A helix that sets charged side chains beside a small nonpolar patch poses an awkward chemical problem: a binder must cover the patch while leaving the neighbouring charges either paired or in water. The target here, a bacterial HicB family antitoxin from a type II toxin-antitoxin system, presented such a surface to a 117-residue nanobody.

Target sequence: MKSYLYPVVVECMEEGGYYAECPILQGCHVEGDTYAEVVENIEDAIRVIVESYKELGKRLPDIPMLEGNIVVSANIPVPVGG

Starting nanobody: EVQLVESGGGLVQPGGSLRLSCAASGGTSDDYHIGWFRQAPGKEREFVAAIGMSRGSTAYADSVKGRFTISADNSKNTAYLQMNSLKPEDTAVYYCAKLEGEKWEDWGQGTLVTVSS

In silico complex, binder last:
Amino acid sequence: MKSYLYPVVVECMEEGGYYAECPILQGCHVEGDTYAEVVENIEDAIRVIVESYKELGKRLPDIPMLEGNIVVSANIPVPVGG
Amino acid sequence: EVQLVESGGGLVQPGGSLRLSCAASGGTSDDYHIGWFRQAPGKEREFVAAIGMSRGSTAYADSVKGRFTISADNSKNTAYLQMNSLKPEDTAVYYCAKLEGEKWEDWGQGTLVTVSS
């Protein structure tokens, strides 16, 4: 399995909902109703944009390729009572 | 085998609107994206917008964000590109394509959009 780790910024908005972006790819920003949804949406947007770069012959950002098991660490906002 | 057919192109004045359609036939997967690309005369083809047909996730080029809206009707396997506030630089042949694996494929034949006074 070949994977590239793209930087993602997720914003939990005060009015509700989530925004995410990949700042090294132009036009790579999405919204979602939940954290899980916005993460899925940004993954899709990254894949779409990266594959469009390949199709168009554009230079991709220089990101190291990773193989094998990949560890991803994140802080997850969990609304709990209290 | 999937076939994509674009429609909705035409001549429009600056500031005007057009709605493009990309109808997919022959495919059976629910997990794919339809994307729009465009190529202006003498320029390289560029990405415009894409939508996931299953989840409705979208991506837009910065040059069209806020002016163009992509949407989908899964019951018709069709994606729509609503183009508002059109500018002369939006003049191009617009193509749709499918992304289901790791490659944009099954390209349509293109529909011409001309934005001119």

All structures and effects described here came from computational prediction, and none was measured. Residues are numbered sequentially along each chain, without an antibody numbering scheme.

In the starting model, the nanobody's binding loops (CDRs) and framework lay along the target helix from Glu40 to Leu56. Binder His33, Phe47, Leu99 and Trp104 surrounded target Val48, while binder Arg55 and Ser57 addressed the acidic end around Glu40 and Asp44. Each candidate was made from, and compared with, the best design so far, termed the template.

## Candidate 1: T58E

Judged against the template, the T58E variant's predicted hold on the target was neither firmer nor looser. Thr58 in CDR2 had only grazed target His29, Val30 and Ala45, and glutamate stayed just as loosely near His29 and Val30. The position seemed too peripheral for an added charge to matter. The template was kept.

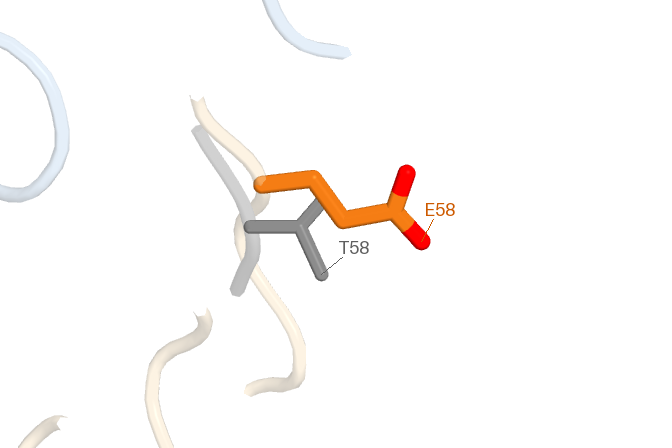
T58E, with no target residue near enough to draw; in close-ups, old side chains are gray, new ones orange and target residues blue. Here and below, any dashes link polar atoms that lie close in one sampled model; a bond that most other predictions lack is treated as absent in the text.

## Candidate 2: R55K

With R55K included, the binder was expected to track the template closely. Arg55 in CDR2 had formed salt bridges with target Glu40 and Asp44, and hydrogen bonds to Asn41 and the Glu40 backbone. Lysine retained only its contact and salt bridge with Glu40, which suggested that arginine's wider network added little. Arginine nevertheless stayed.

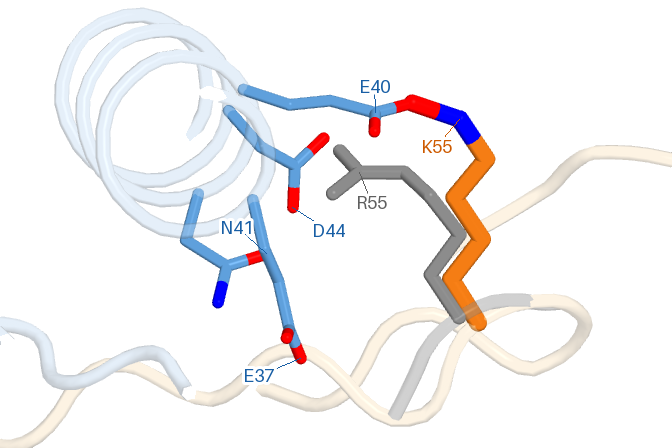
R55K beside target Glu37, Glu40, Asn41 and Asp44.

## Candidate 3: H33F, S54A and E102D

Together, H33F, S54A and E102D rendered the binder stickier toward the target in the prediction. Phe33 in CDR1 rested against target Asp44 and Val48, as histidine had. Position 54 in CDR2 made no lasting contact before or after, and position 102 in CDR3 still only brushed target Glu51. Binder Arg55 lost its hydrogen bonds to Asn41 and the Glu40 backbone.

A less polar ring over Val48 was a plausible source of the gain, although no replacement was tested separately. All three entered the template.

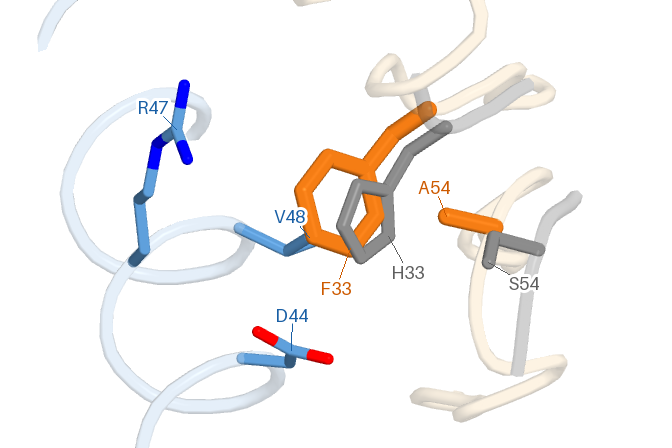
H33F and S54A with target Asp44, Arg47 and Val48.

## Candidate 4: A50F, D102Y and W104L

With A50F, D102Y and W104L, predicted engagement with the target faded sharply. No reliable binding arrangement emerged, so new contacts could not be read. In the template, Ala50 in CDR2 touched target Val48, Asp102 was marginal, and Trp104 in CDR3 spanned target Val48, Glu51 and Glu55. Leucine may have been too small to replace that broad ring, but the three effects could not be separated. The candidate was set aside.

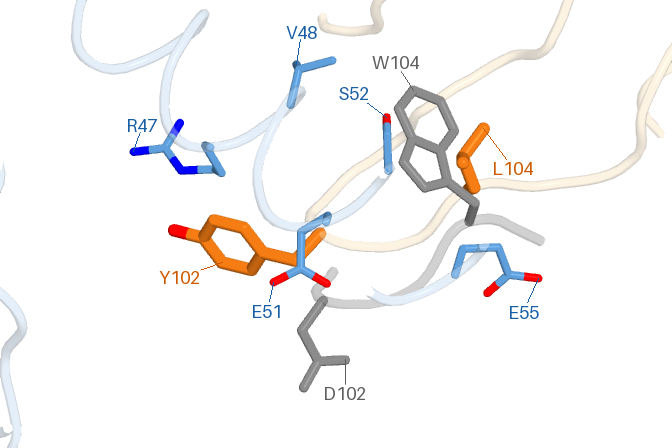
W104L and D102Y with target Arg47, Val48, Glu51, Ser52 and Glu55.

## Candidate 5: S57T, L99M and D102Q

When S57T, L99M and D102Q were made, predicted binding was poorer. Thr57 in CDR2 kept serine's hydrogen bond to target Asp44, added one to Asn41 and reached Ala45. Met99 in CDR3 extended leucine's contacts with Val48 and Glu51 to Arg47, while Gln102 remained peripheral.

Elsewhere, binder Trp104 gained a hydrogen bond to target Ser52 but left Val48, and binder Ala59 left target Ala45. These nonpolar losses may have outweighed the additions. The template was unchanged.

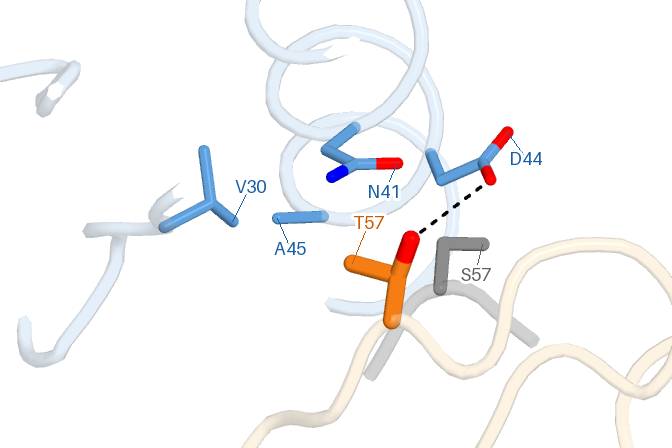
S57T with target Val30, Asn41, Asp44 and Ala45.

## Candidate 6: S57A, T58H and L99F

The variant carrying S57A, T58H and L99F had a looser modelled hold than the template. Lacking a hydroxyl, Ala57 lost the hydrogen bond to target Asp44 and touched only Asn41. His58 stayed at the margin, and Phe99 added target Arg47 to leucine's contacts.

Binder Ala50 and Ala59 also lost contact with target Val48 and Ala45, respectively. New polar interactions, including a salt bridge from binder Asp102 to target Arg47, apparently did not compensate. None of the replacements was retained.

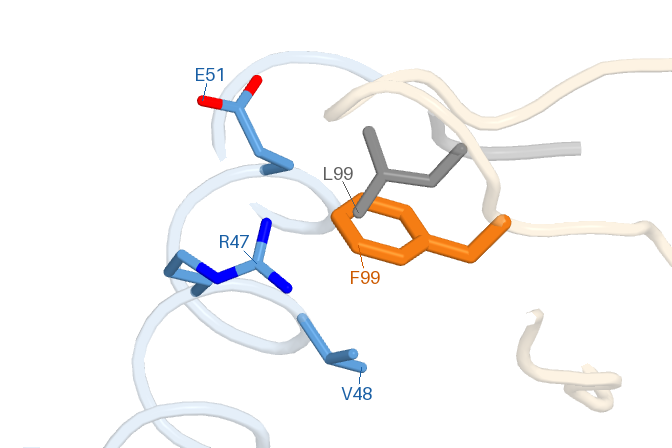
L99F with target Arg47, Val48 and Glu51.

## Candidate 7: A50F

With A50F alone, the binder was predicted to outbind the template. Alanine had reached only target Val48, whereas the phenyl ring covered Asp44, Ala45 and Val48, probably filling spare room against the helix. Binder Trp104 gained a hydrogen bond to target Ser52, and binder Ala59 lost its contact with Ala45.

A50F was carried forward. Its benefit here implied that the decline in candidate 4 had involved W104L, D102Y or their combination with it.

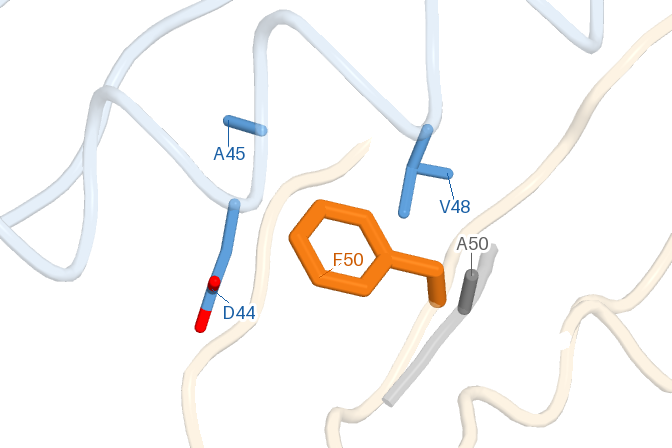
A50F against target Asp44, Ala45 and Val48.

## Candidate 8: S57K, A59Q and D102H

In the model, S57K, A59Q and D102H left the binder far less sticky, with no dependable placement on the target. Ser57 had sat against target Asn41 and Asp44, while Ala59 in CDR2 had only skimmed Gly27, His29 and Ala45, and Asp102 had skimmed Glu51. Longer side chains at 57 and 59 may have crowded the interface despite lysine's complementary charge, though neither was isolated. The template stood.

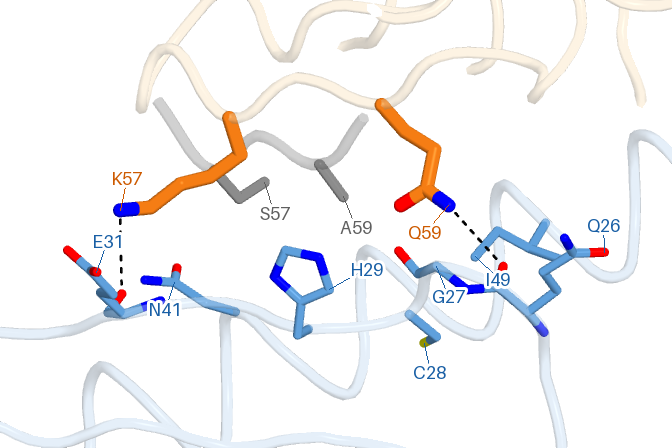
A59Q and S57K with target Gln26, Gly27, Cys28, His29, Glu31, Asn41 and Ile49.

## Candidate 9: F50Y, S57R and G101N

For the F50Y, S57R and G101N variant, computed engagement fell steeply. Tyr50 kept target Ala45 and Val48 and hydrogen-bonded to the Ala45 backbone, but left Asp44. Arg57 formed salt bridges with target Glu40 and Asp44, while binder Arg55 lost its own to Asp44, so the arginines may have competed.

In CDR3, Gly101 and Glu100 had made backbone hydrogen bonds to target Arg47. These vanished with Asn101, and binder Asp102 came close to the like-charged target Glu51. The loop may have depended on glycine's conformational freedom, but the cause remained unresolved. The candidate was dropped.

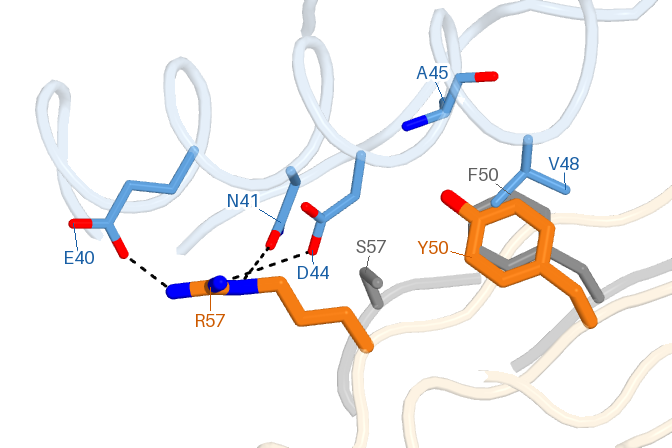
F50Y and S57R with target Glu40, Asn41, Asp44, Ala45 and Val48.

## Candidate 10: F33H, F50A and G52Y

Once F33H, F50A and G52Y were introduced, binding was expected to be much poorer. His33 and Ala50 still touched target Val48, but both lost Asp44, and position 50 also lost Ala45. Tyr52 in CDR2, replacing a glycine without stable contacts, merely approached Asp44. Removing both phenyl rings probably thinned the cover over the helix, although tyrosine's bulk could also have contributed. The template was retained.

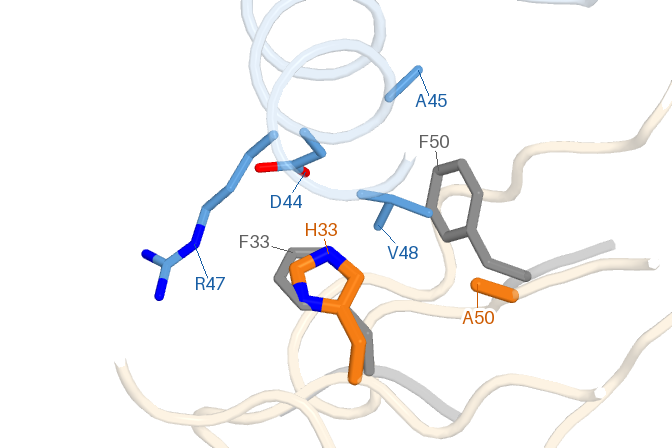
F33H and F50A with target Asp44, Ala45, Arg47 and Val48.

## Candidate 11: E100Y

Relative to the template, the E100Y variant's predicted hold was essentially unchanged. Glu100 had bonded to target Arg47 through its backbone, whereas tyrosine made no persistent contact. Binder Trp104 lost its hydrogen bond to target Ser52, and binder Arg55 settled against target Asp44. Neither lost bond appeared indispensable. Glu100 was kept.

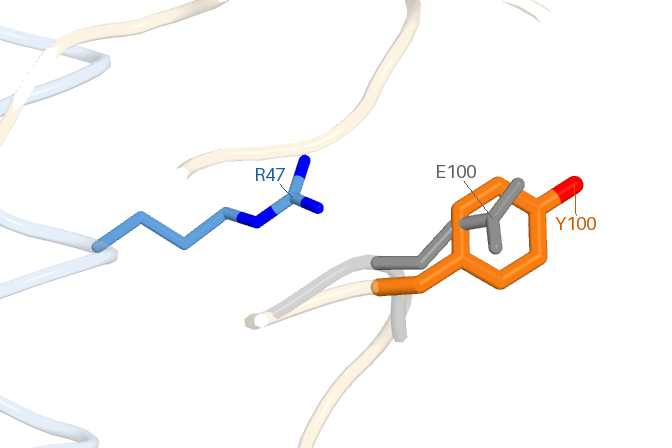
E100Y near target Arg47.

## Candidate 12: F50Y, T58R and D102F

Carrying F50Y, T58R and D102F, the binder was predicted to perform much like the template. Tyr50 again exchanged contact with target Asp44 for a hydrogen bond to the Ala45 backbone. Arg58 remained at the edge near target His29 and Val30, while Phe102 leaned against Glu51, which aspartate had only brushed.

Tyrosine at 50 was thus tolerated in this setting, pointing toward S57R or G101N as the likelier liability in candidate 9. The template did not change.

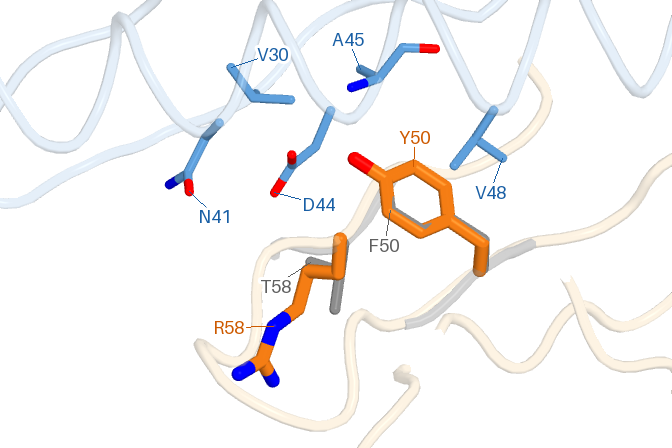
F50Y and T58R with target Val30, Asn41, Asp44, Ala45 and Val48.

## Candidate 13: F50R

F50R made the binder far less sticky in the prediction, and no credible complex was obtained. Although target Asp44 offered a potential charge partner, Phe50 had also covered the nonpolar Ala45 and Val48. Burying a charged group against those residues was probably costly. Phenylalanine stayed.

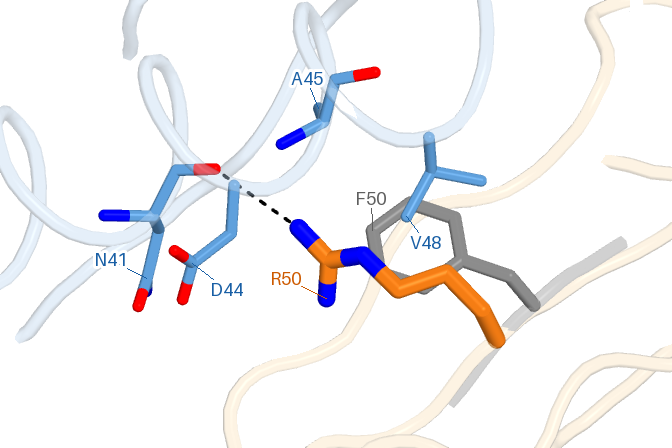
F50R with target Asn41, Asp44, Ala45 and Val48.

## Candidate 14: S57Y

The S57Y variant's predicted engagement dropped markedly, and the model could not place it with confidence. Serine had fitted against target Asn41 and Asp44 and hydrogen-bonded to the latter. Tyrosine also carries a hydroxyl, but at the far end of a ring that probably did not fit. This agreed with the results for the candidates containing Lys57 or Arg57. Serine was retained.

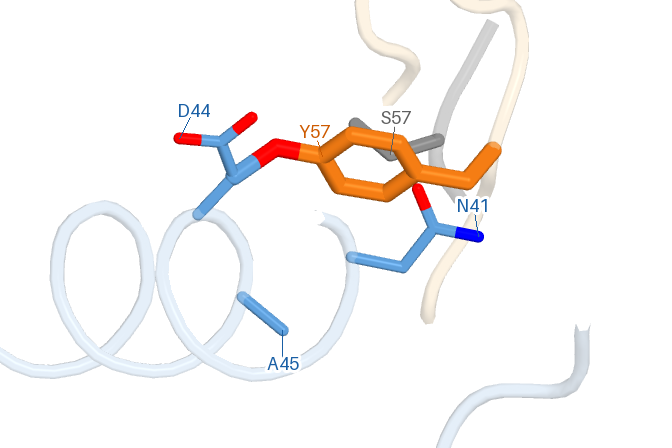
S57Y with target Asn41, Asp44 and Ala45.

## Candidate 15: F33L, F50I and D102N

With F33L, F50I and D102N, binding was likely to be far poorer, and no convincing docked structure resulted. Phe33 and Phe50 had jointly covered target Asp44 and Val48, whereas Asp102 had made only glancing contact with Glu51. Leucine and isoleucine preserved nonpolar character but were smaller and not flat, suggesting that shape mattered as well. Individual effects were not resolved, and the template stood.

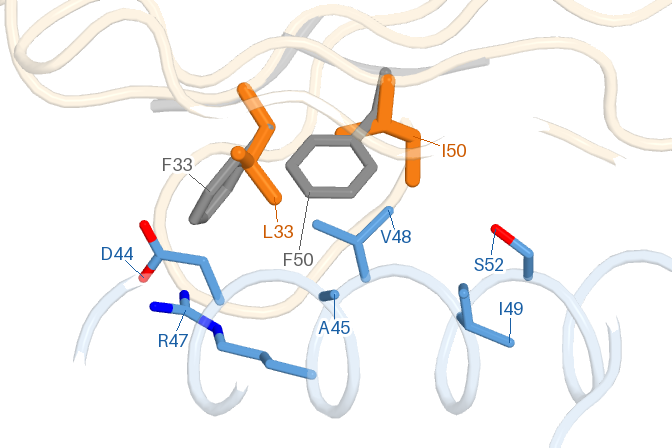
F33L and F50I, overlaid on the template's pose, with target Asp44, Ala45, Arg47, Val48, Ile49 and Ser52.

## Candidate 16: D102H

Against the template, the D102H variant's modelled hold was about equal. Histidine, like aspartate, lay at the fringe of target Glu51, so removing the negative charge apparently mattered little. This made S57K or A59Q the more probable cause of the decline in candidate 8. Asp102 was kept.

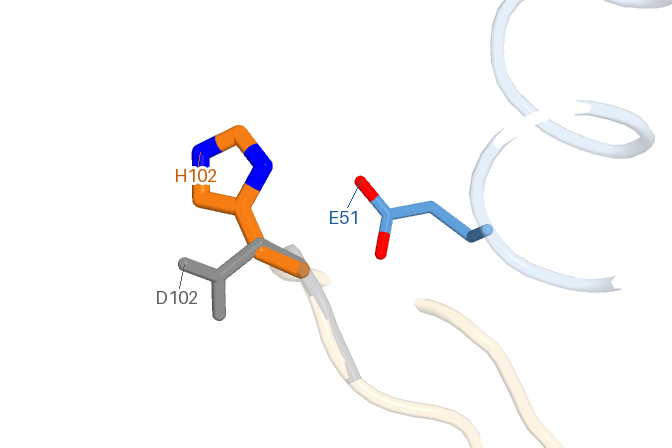
D102H near target Glu51.

## The resulting design

The best design was candidate 7, which carried H33F, A50F, S54A and E102D. It was predicted to bind far better than the starting nanobody, although its modelled interface was only moderately confident.

Final nanobody: EVQLVESGGGLVQPGGSLRLSCAASGGTSDDYFIGWFRQAPGKEREFVAFIGMARGSTAYADSVKGRFTISADNSKNTAYLQMNSLKPEDTAVYYCAKLEGDKWEDWGQGTLVTVSS

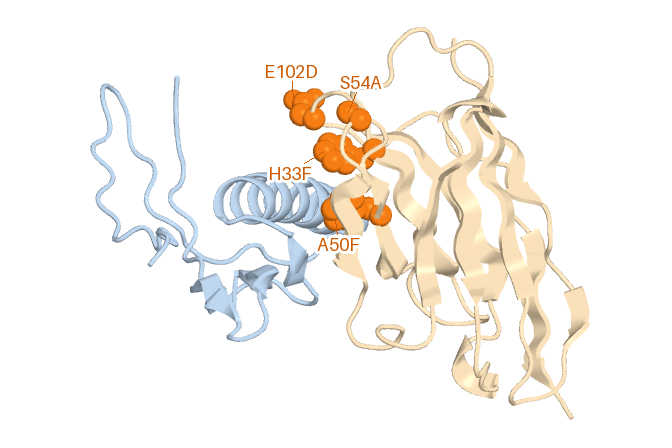
The final complex, with the target pale blue, the binder pale orange and side chains differing from the start as orange spheres.

The predictions favored aromatic cover over target Asp44, Ala45 and Val48, supplied by binder Phe50 and probably Phe33. Binder Leu99 and Trp104 continued that cover toward target Glu51 and Glu55. Framework Phe37, Phe47, Arg45 and Trp107 completed the interface from Val48 to Leu56 of the target, but were never varied.

At the acidic end, the models favored a small hydrogen-bonding serine at binder position 57 and accepted either arginine or lysine at 55. Positions 58, 100 and 102 tolerated varied side chains. The clearest things to avoid were a positive charge at 50 and a bulky residue at 57. On the weaker evidence of combined replacements, the predictions also favored preserving Gly101, Trp104 and aromatic rings at 33 and 50 over adding polar contacts at the rim.